Mutating a minibinder against ribosomal silencing factor RsfS

The target was ribosomal silencing factor RsfS from the PVC group of bacteria.

Target sequence: MNSLELAQALARALDEKQASAIRVLDVRKTSSITDFHILATGTSSPHLRALANELRARLKELGVPGYRSTGTPESGWVVSDCVDVIVHLFSPEARAYYDLDDLWKDAPVIDV

Starting binder sequence: NFKKEVLEELDEYQEFFNKIGEEILKDPKVPKEKKKKYLKKIFEFLAISLVAQRKIENIDENDDEEIIELLEKFGIFEIIEELEEIVEEYRNQ

Modelled complex:
């Protein structure tokens, strides 16, 4: 499974778990740390926890090693290193202050 | 050993900046533009430090130079310095 297929699979998993405002950013040409960033919004701390748990379960199913995360659903964000993909899960409050276009201005957005 | 110390220090920085980020997000006295500026840098650090930890796990525990080289390539020292300036600015507002 290549990194694009992984990013699309993770984005679909988040969508199936009712995450909103899902965006996939292709940083393969500009970043040395990962191939894709995914951003998604969950409606509550329990929802953010369910999204984070779904990512972990899906990565295990796909045989992706090295999963690490930081942040907590209670803080309003969880950042997960999914190896070729970094996933950023936000509460609506935290998402309002996170400007994707400024952070990775030159990254193409992949249609999910 | 040095590898273990670096991994633990990155964990500690992550915990600290997650806590500061939550304070900034919830502080009604911080202007919206400053919240964006501060949180953007915090989230950049969280992402890059996670990847750094994963890569460091795969480095021989006796190869301190390779670990230092990776931290330099990832700009970890520069990002932490910028974040410390942000914390000082936030605390002195």
């Amino acid at each position: 499974m290549n990194s694009l297929e992984l990013a699309q699979a993770l984005a679909r998993a988040l969508d199936e778990k009712q995450a909103s405002a899902i965006r996939v950013l292709d940083v393969r040409k500009t970043s040395s740390i990962t191939d894709f960033h995914i951003l998604a919004t969950g409606t509550s701390s329990p929802h953010l926890r369910a999204l984070a748990n779904e990512l972990r379960a899906r990565l295990k199913e796909l045989g992706v090693p090295g999963y690490r995360s930081t942040g907590t659903p209670e803080s309003g964000w969880v950042v997960s290193d999914c190896v070729d993909v970094i996933v950023h899960l936000f509460s609506p409050e935290a998402r309002a202050y996170y400007d994707l276009d400024d952070l990775w201005k030159d990254a193409p957005v992949i249609d999910v | 050993n040095f590898k273990k110390e670096v991994l633990e220090e990155l964990d500690e920085y992550q915990e600290f900046f997650n806590k500061i980020g939550e304070e900034i997000l919830k502080d009604p006295k911080v202007p919206k533009e400053k919240k964006k500026k501060y949180l953007k840098k915090i989230f950049e650090f969280l992402a890059i430090s996670l990847v750094a930890q994963r890569k460091i796990e795969n480095i021989d525990e006796n190869d301190d130079e390779e670990i230092i080289e990776l931290l330099e390539k990832f700009g970890i020292f520069e990002i932490i310095e910028e974040l410390e300036e942000i914390v000082e600015e936030y605390r002195n507002q």

All structures and binding outcomes described here were predicted by a model rather than measured.

1. The first step mutated the binder from L to Q at position 25 and from K to L at position 34. Predicted binding was greatly reduced, and the starting design remained the parent sequence. L25, on the binder's first helix, had rested against target E93, A94 and Y97, whereas Q25 met target Y98. Binder K35 and K36 also shifted from target Y97 to Y98. Position 34, on the second helix, had no lasting contact in either form. The rearrangement around target Y97 may have been costly, although an indirect effect of L34 could not be excluded.

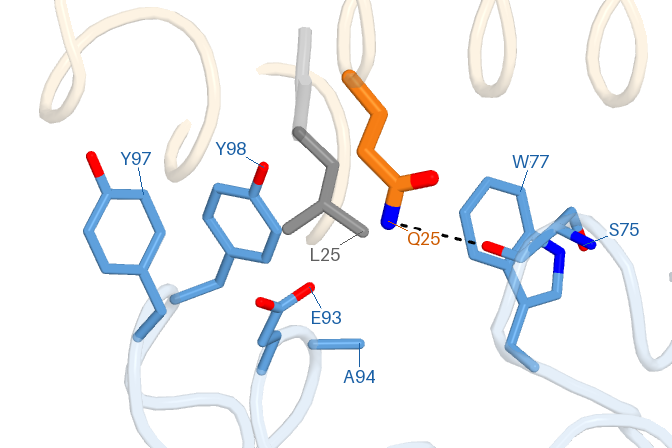
Close-up of L to Q at position 25, with the old side chain in gray, the new one in orange, and target residues including E93, A94, Y97 and Y98 in blue. Only one of the repeated predictions is pictured each time, with dashes for its possible hydrogen bonds; the description keeps to bonds found in a majority of the models.

2. R to M at position 54 was paired with F to Y at position 74. By the model, this variant was far less likely to bind, and it was dropped. In the parent sequence, R54 on the second helix formed a salt bridge with target D81 and lay against G66 and V83, while F74 on the third helix touched target I33. The variant could not be placed reliably on the target. Methionine has no charge to offer an aspartate, so loss of the salt bridge was a plausible cause.

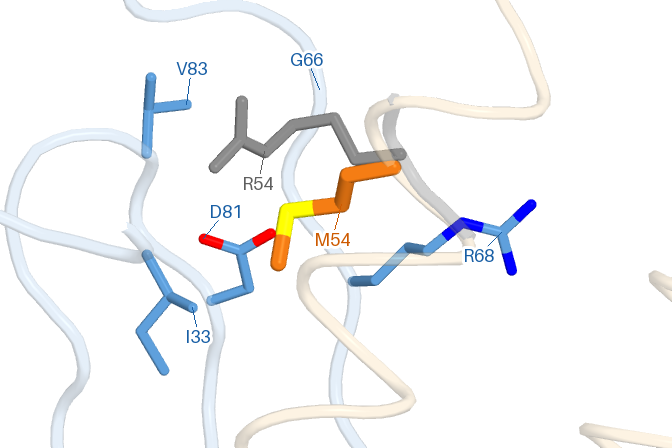
R to M at position 54, with the variant laid onto the parent's pose near target G66, D81 and V83.

3. The next mutations were K to Q at position 32 and L to F at position 39, both on the second helix. Predicted binding improved, and the variant became the parent sequence. Q32 stayed against target Y97, as the lysine had. F39 kept the leucine's contact with target Y97 and also reached W77. A broad phenyl ring probably suited this aromatic patch better than leucine did, but the step did not separate the contributions of the two mutations.

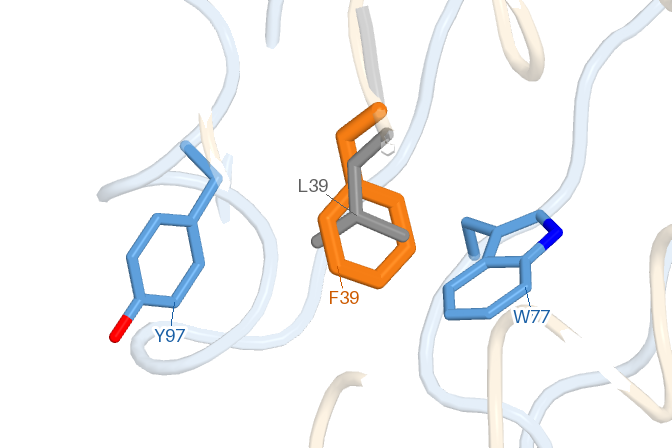
L to F at position 39, shown with target W77 and Y97.

4. K to I at position 35, together with Q to W at position 53, was predicted to be deleterious, and neither was kept. Both second-helix positions retained their partners, target Y97 for I35 and target R68 for W53. Nearby, however, binder E57 lost its salt bridge to target R68, and binder R54 no longer fitted closely against target G66 and D81. The bulky tryptophan may have disturbed this cluster of charged side chains.

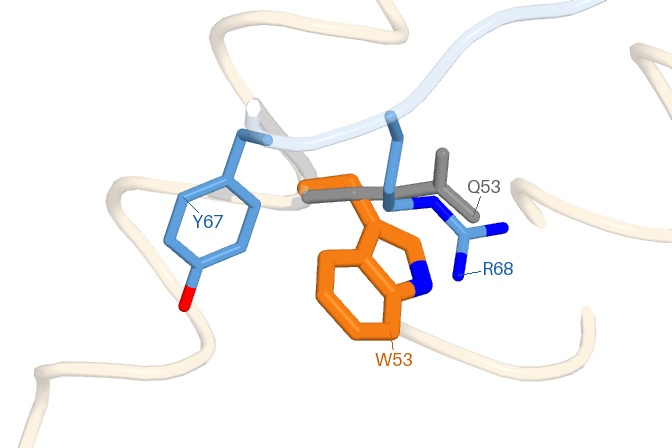
Q to W at position 53, beside target Y67 and R68.

5. This step combined Q to Y at position 32 with R to E at position 54. Predicted binding fell sharply, so the parent sequence stood. Q32 had touched target Y97 and R54 had paired with target D81, but the modelled complex was too uncertain to assign new contacts. Glutamate would bring a negative charge toward that aspartate, presumably turning attraction into repulsion.

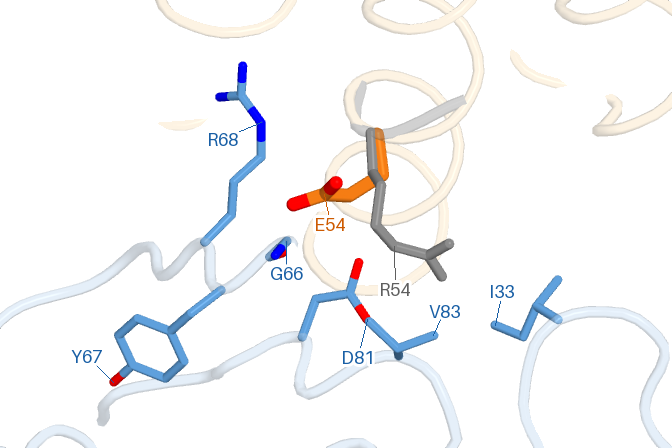
R to E at position 54, with the variant superimposed on the parent's pose beside target R68, D81 and V83.

6. Mutating K to Q at position 35 and F to L at position 43 left predicted binding essentially unchanged, and the parent sequence was retained. Q35 formed a hydrogen bond to target Y97. In the middle of the second helix, F43 had contacted target W77, F90 and Y98, while L43 met F90 and L100. Binder L25 lost its contacts, but binder N18 gained target G71, and binder E22 gained target T72 and a hydrogen bond to S75. These gains and losses may have roughly cancelled.

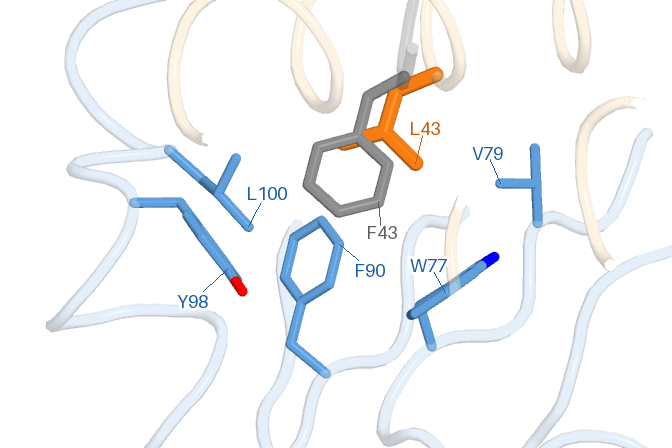
F to L at position 43, among target W77, F90, Y98 and L100.

7. A to L at position 47 and L to S at position 50 made the design much less likely to bind, by the model, and were discarded. On the second helix, A47 had faced target I86, and L50 had spread across target R68, S69, T70, V79, S80 and D81. No dependable arrangement emerged for the variant. Small, polar serine probably left that sheet surface uncovered, and leucine at position 47 may have needed more room than was available.

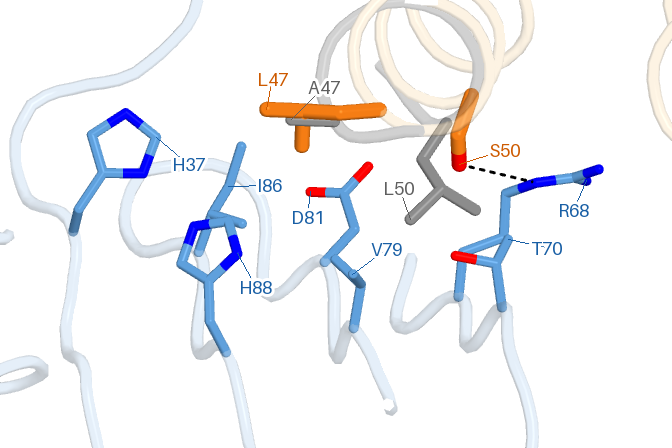
L to S at position 50 and A to L at position 47, with target R68, T70, V79, D81 and I86.

8. N to Q at position 18 came with A to F at position 47. The pair was predicted to be strongly deleterious and was not carried forward. N18, on the first helix, had hydrogen-bonded to target T70 and W77; Q18 kept T70 but exchanged W77 for the backbone of G71. F47 reached beyond target I86 to H37, H88 and W104. Meanwhile binder L25 lost target E93 and A94, and binder F39 lost target Y97. The large ring may have won its local contacts by displacing other parts of the binder.

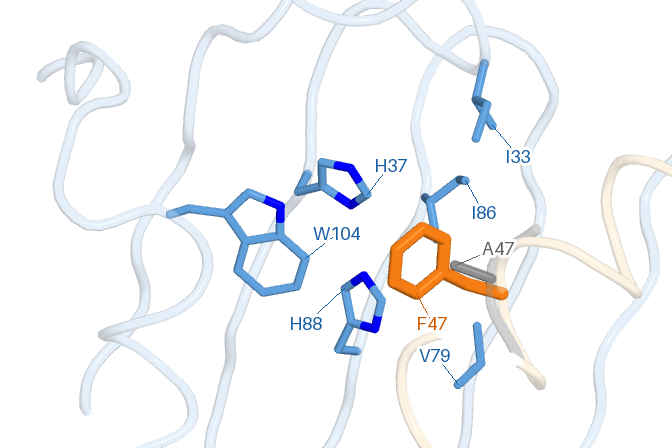
A to F at position 47, near target H37, I86, H88 and W104.

9. With E to D at position 22 and R to E at position 54, predicted binding was greatly reduced, leaving the parent sequence in place. E22, on the first helix, had leaned on target S75. Whether the shorter aspartate could do so was unclear, because the model found no convincing placement. As in step 5, the charge facing target D81 was reversed, and the same result with a different companion mutation pointed toward E54 as the cause.

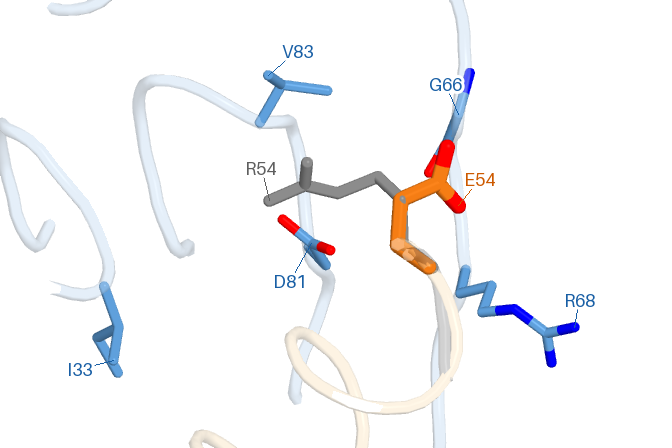
R to E at position 54, with the variant overlaid on the parent's pose next to target G66, R68, D81 and V83.

10. The binder was next mutated from K to L at position 40 and from A to G at position 47. The model judged it far less likely to bind, and both mutations were set aside. K40, on the second helix, had touched target L103, and A47 had touched target I86; the variant's own contacts could not be trusted. Glycine removes alanine's methyl group and tends to destabilize helices, while leucine removed a positive charge near target D99 and D102. Either change could have contributed.

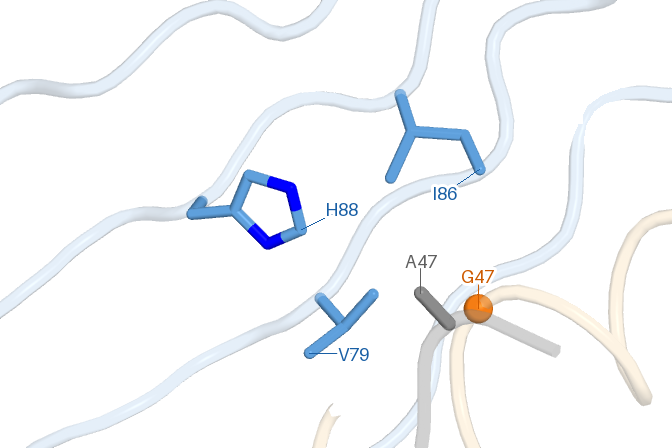
A to G at position 47, with target V79, I86 and H88.

11. L to Y at position 46 and R to K at position 54 caused a large drop in predicted binding and were not kept. L46 had sat against target T70 and V79, and R54 against target G66, D81 and V83. The variant's position on the target was uncertain. Lysine preserves the charge but lacks arginine's reach and flat hydrogen-bonding group, so charge alone may have been insufficient. Alternatively, tyrosine may have crowded the target's sheet.

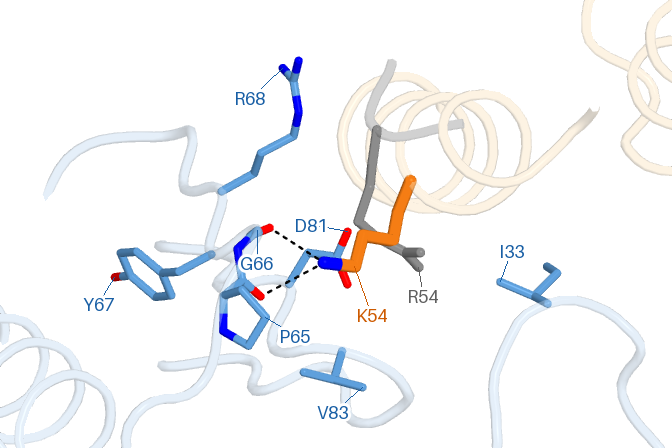
R to K at position 54, alongside target G66, R68, D81 and V83.

12. L to Q at position 25 was combined with F to L at position 74. The pair was predicted to be beneficial and entered the parent sequence. Q25 gave up the leucine's contacts with target E93, A94 and Y97 and hydrogen-bonded to target Y98 and the backbone of S75. L74 only grazed target I33, which F74 had contacted. Binder N18 gained target G71 and T72, and binder E22 gained a hydrogen bond to target S75, while binder F39, F43 and L50 lost target Y97, Y98 and S80, respectively. Closer polar engagement of the first helix may have outweighed those losses. Q25 had fared very differently in step 1, suggesting that the companion mutation or the surrounding sequence mattered.

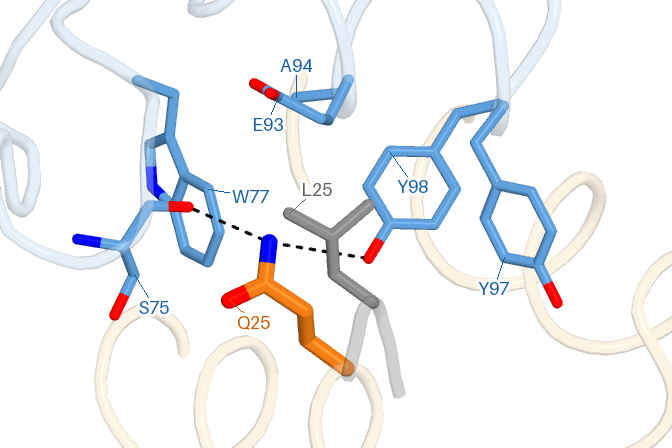
L to Q at position 25, with target S75, E93, A94, Y97 and Y98.

13. After G to N at position 21 and F to M at position 43, predicted binding was much reduced, and the variant was dropped. G21, on the first helix, had only brushed target W77, and N21 found no consistent partner. M43 touched target W77, F90 and L100, just as F43 had. However, binder N18 lost target T72 and its hydrogen bond to W77, and binder Q25 lost its bond to the target S75 backbone. Adding a side chain at position 21 may have unsettled these neighbours.

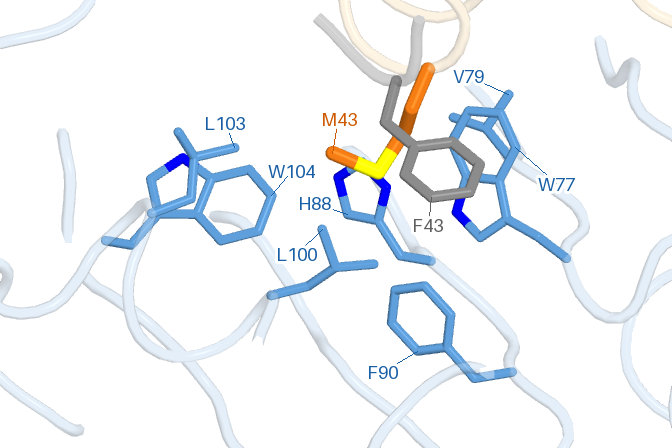
F to M at position 43, surrounded by target W77, F90 and L100.

14. Q to K at position 32, a return to the starting residue, accompanied A to T at position 47. The model rated the combination highly deleterious, so the parent sequence stayed. K32 still lay against target Y97 but lacked the hydrogen bond that Q32 had by then formed to its backbone. T47 kept the contact with target I86, while binder E22 and Q25 lost their hydrogen bonds to target S75. Branched threonine suits a helix less well than alanine and may have fitted poorly, though the reversion could also have mattered.

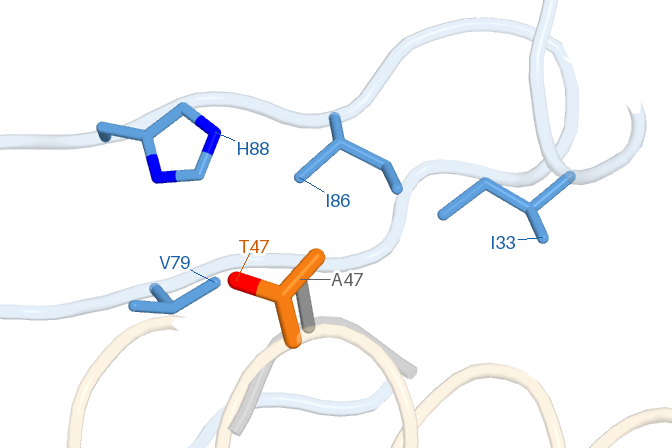
A to T at position 47, near target I33, V79, I86 and H88.

15. This step introduced G to M at position 21 and F to H at position 43. Binding became far less likely, by the model, and neither mutation was retained. M21 made fuller contact with target W77, and H43 kept the phenylalanine's target partners W77, F90 and L100. Binder N18, Q25 and K40 lost close packing with target T72, S75 and L103, respectively. Polar histidine may have been ill suited to this hydrophobic patch, or, as in step 13, a side chain at position 21 may have nudged the first helix.

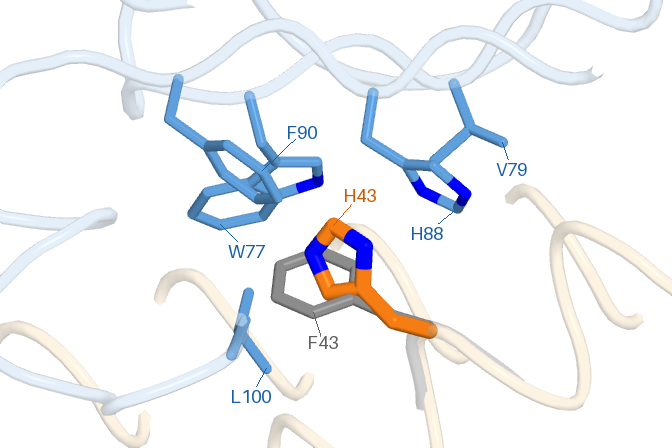
F to H at position 43, shown with target W77, H88, F90 and L100.

16. K to R at position 35 and R to H at position 54 reduced predicted binding severely and were discarded. K35 had lain along target Y97 and Y98, and R54 had supplied the salt bridge to target D81. The model could not settle on a complex for the variant. Histidine is shorter than arginine and mostly uncharged at neutral pH, so it probably could not sustain that pairing.

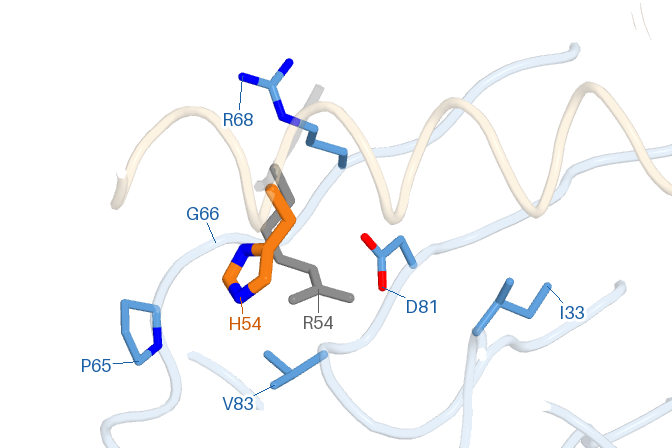
R to H at position 54, with target G66, R68, D81 and V83.

17. Q to N at position 32 and F to Y at position 39 were together predicted to be strongly deleterious, and the parent sequence was kept. N32 still hydrogen-bonded to target Y97, though no longer to its backbone, and Y39 touched target W77 and Y98 as F39 had. Farther away, binder N18 lost target G71 and T72, and binder E22 lost its hydrogen bond to target S75. The contacts at the mutated positions did not explain so large an effect.

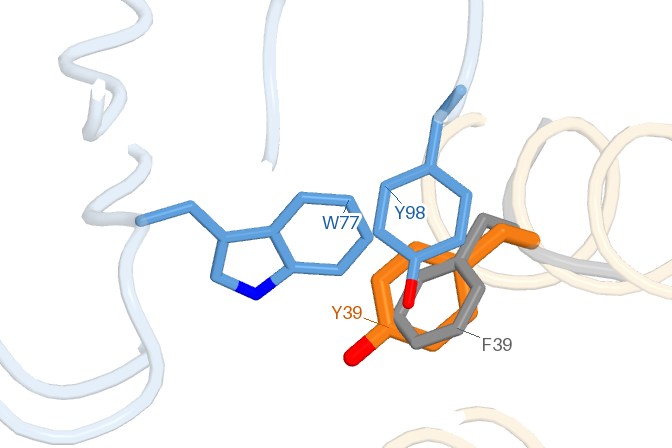
F to Y at position 39, beside target W77 and Y98.

The best design overall came from step 12, and its predicted binding was improved over the start. It carried K to Q at position 32 and L to F at position 39 from step 3, plus L to Q at position 25 and F to L at position 74. Its interface was modelled with confidence.

Final binder sequence: NFKKEVLEELDEYQEFFNKIGEEIQKDPKVPQEKKKKYFKKIFEFLAISLVAQRKIENIDENDDEEIIELLEKLGIFEIIEELEEIVEEYRNQ

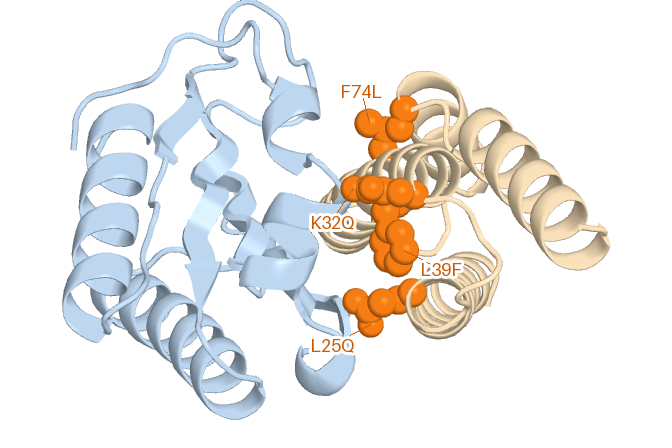
The whole final complex, with the target in pale blue, the binder in pale orange and the side chains that differ from the start as orange spheres.

Because mutations came in pairs, the preferences at single positions were inferences. Against this target, the predictions favored a second helix that laid a hydrophobic face across the sheet: L46 and L50 over target T70 and V79, a small alanine at position 47 against target I86, and F39 and F43 in the aromatic patch of target W77, F90 and Y98. Leucine at position 43 was tolerated in one pairing. Toward the end of that helix they favored complementary charges, above all arginine at position 54 opposite target D81, with binder E57 opposite target R68.

Along the edge of the site, the predictions favored hydrogen-bonding side chains: N18 for target T70 and W77, E22 for target S75, Q25 for target S75 and Y98, and Q32 for the backbone of target Y97. They disfavored every variant that replaced binder R54, even with lysine, made A47 larger or smaller, or added a side chain at G21. Variants with more polar residues at positions 39, 43, 46 or 50, or with tryptophan at position 53, were also predicted to bind less well.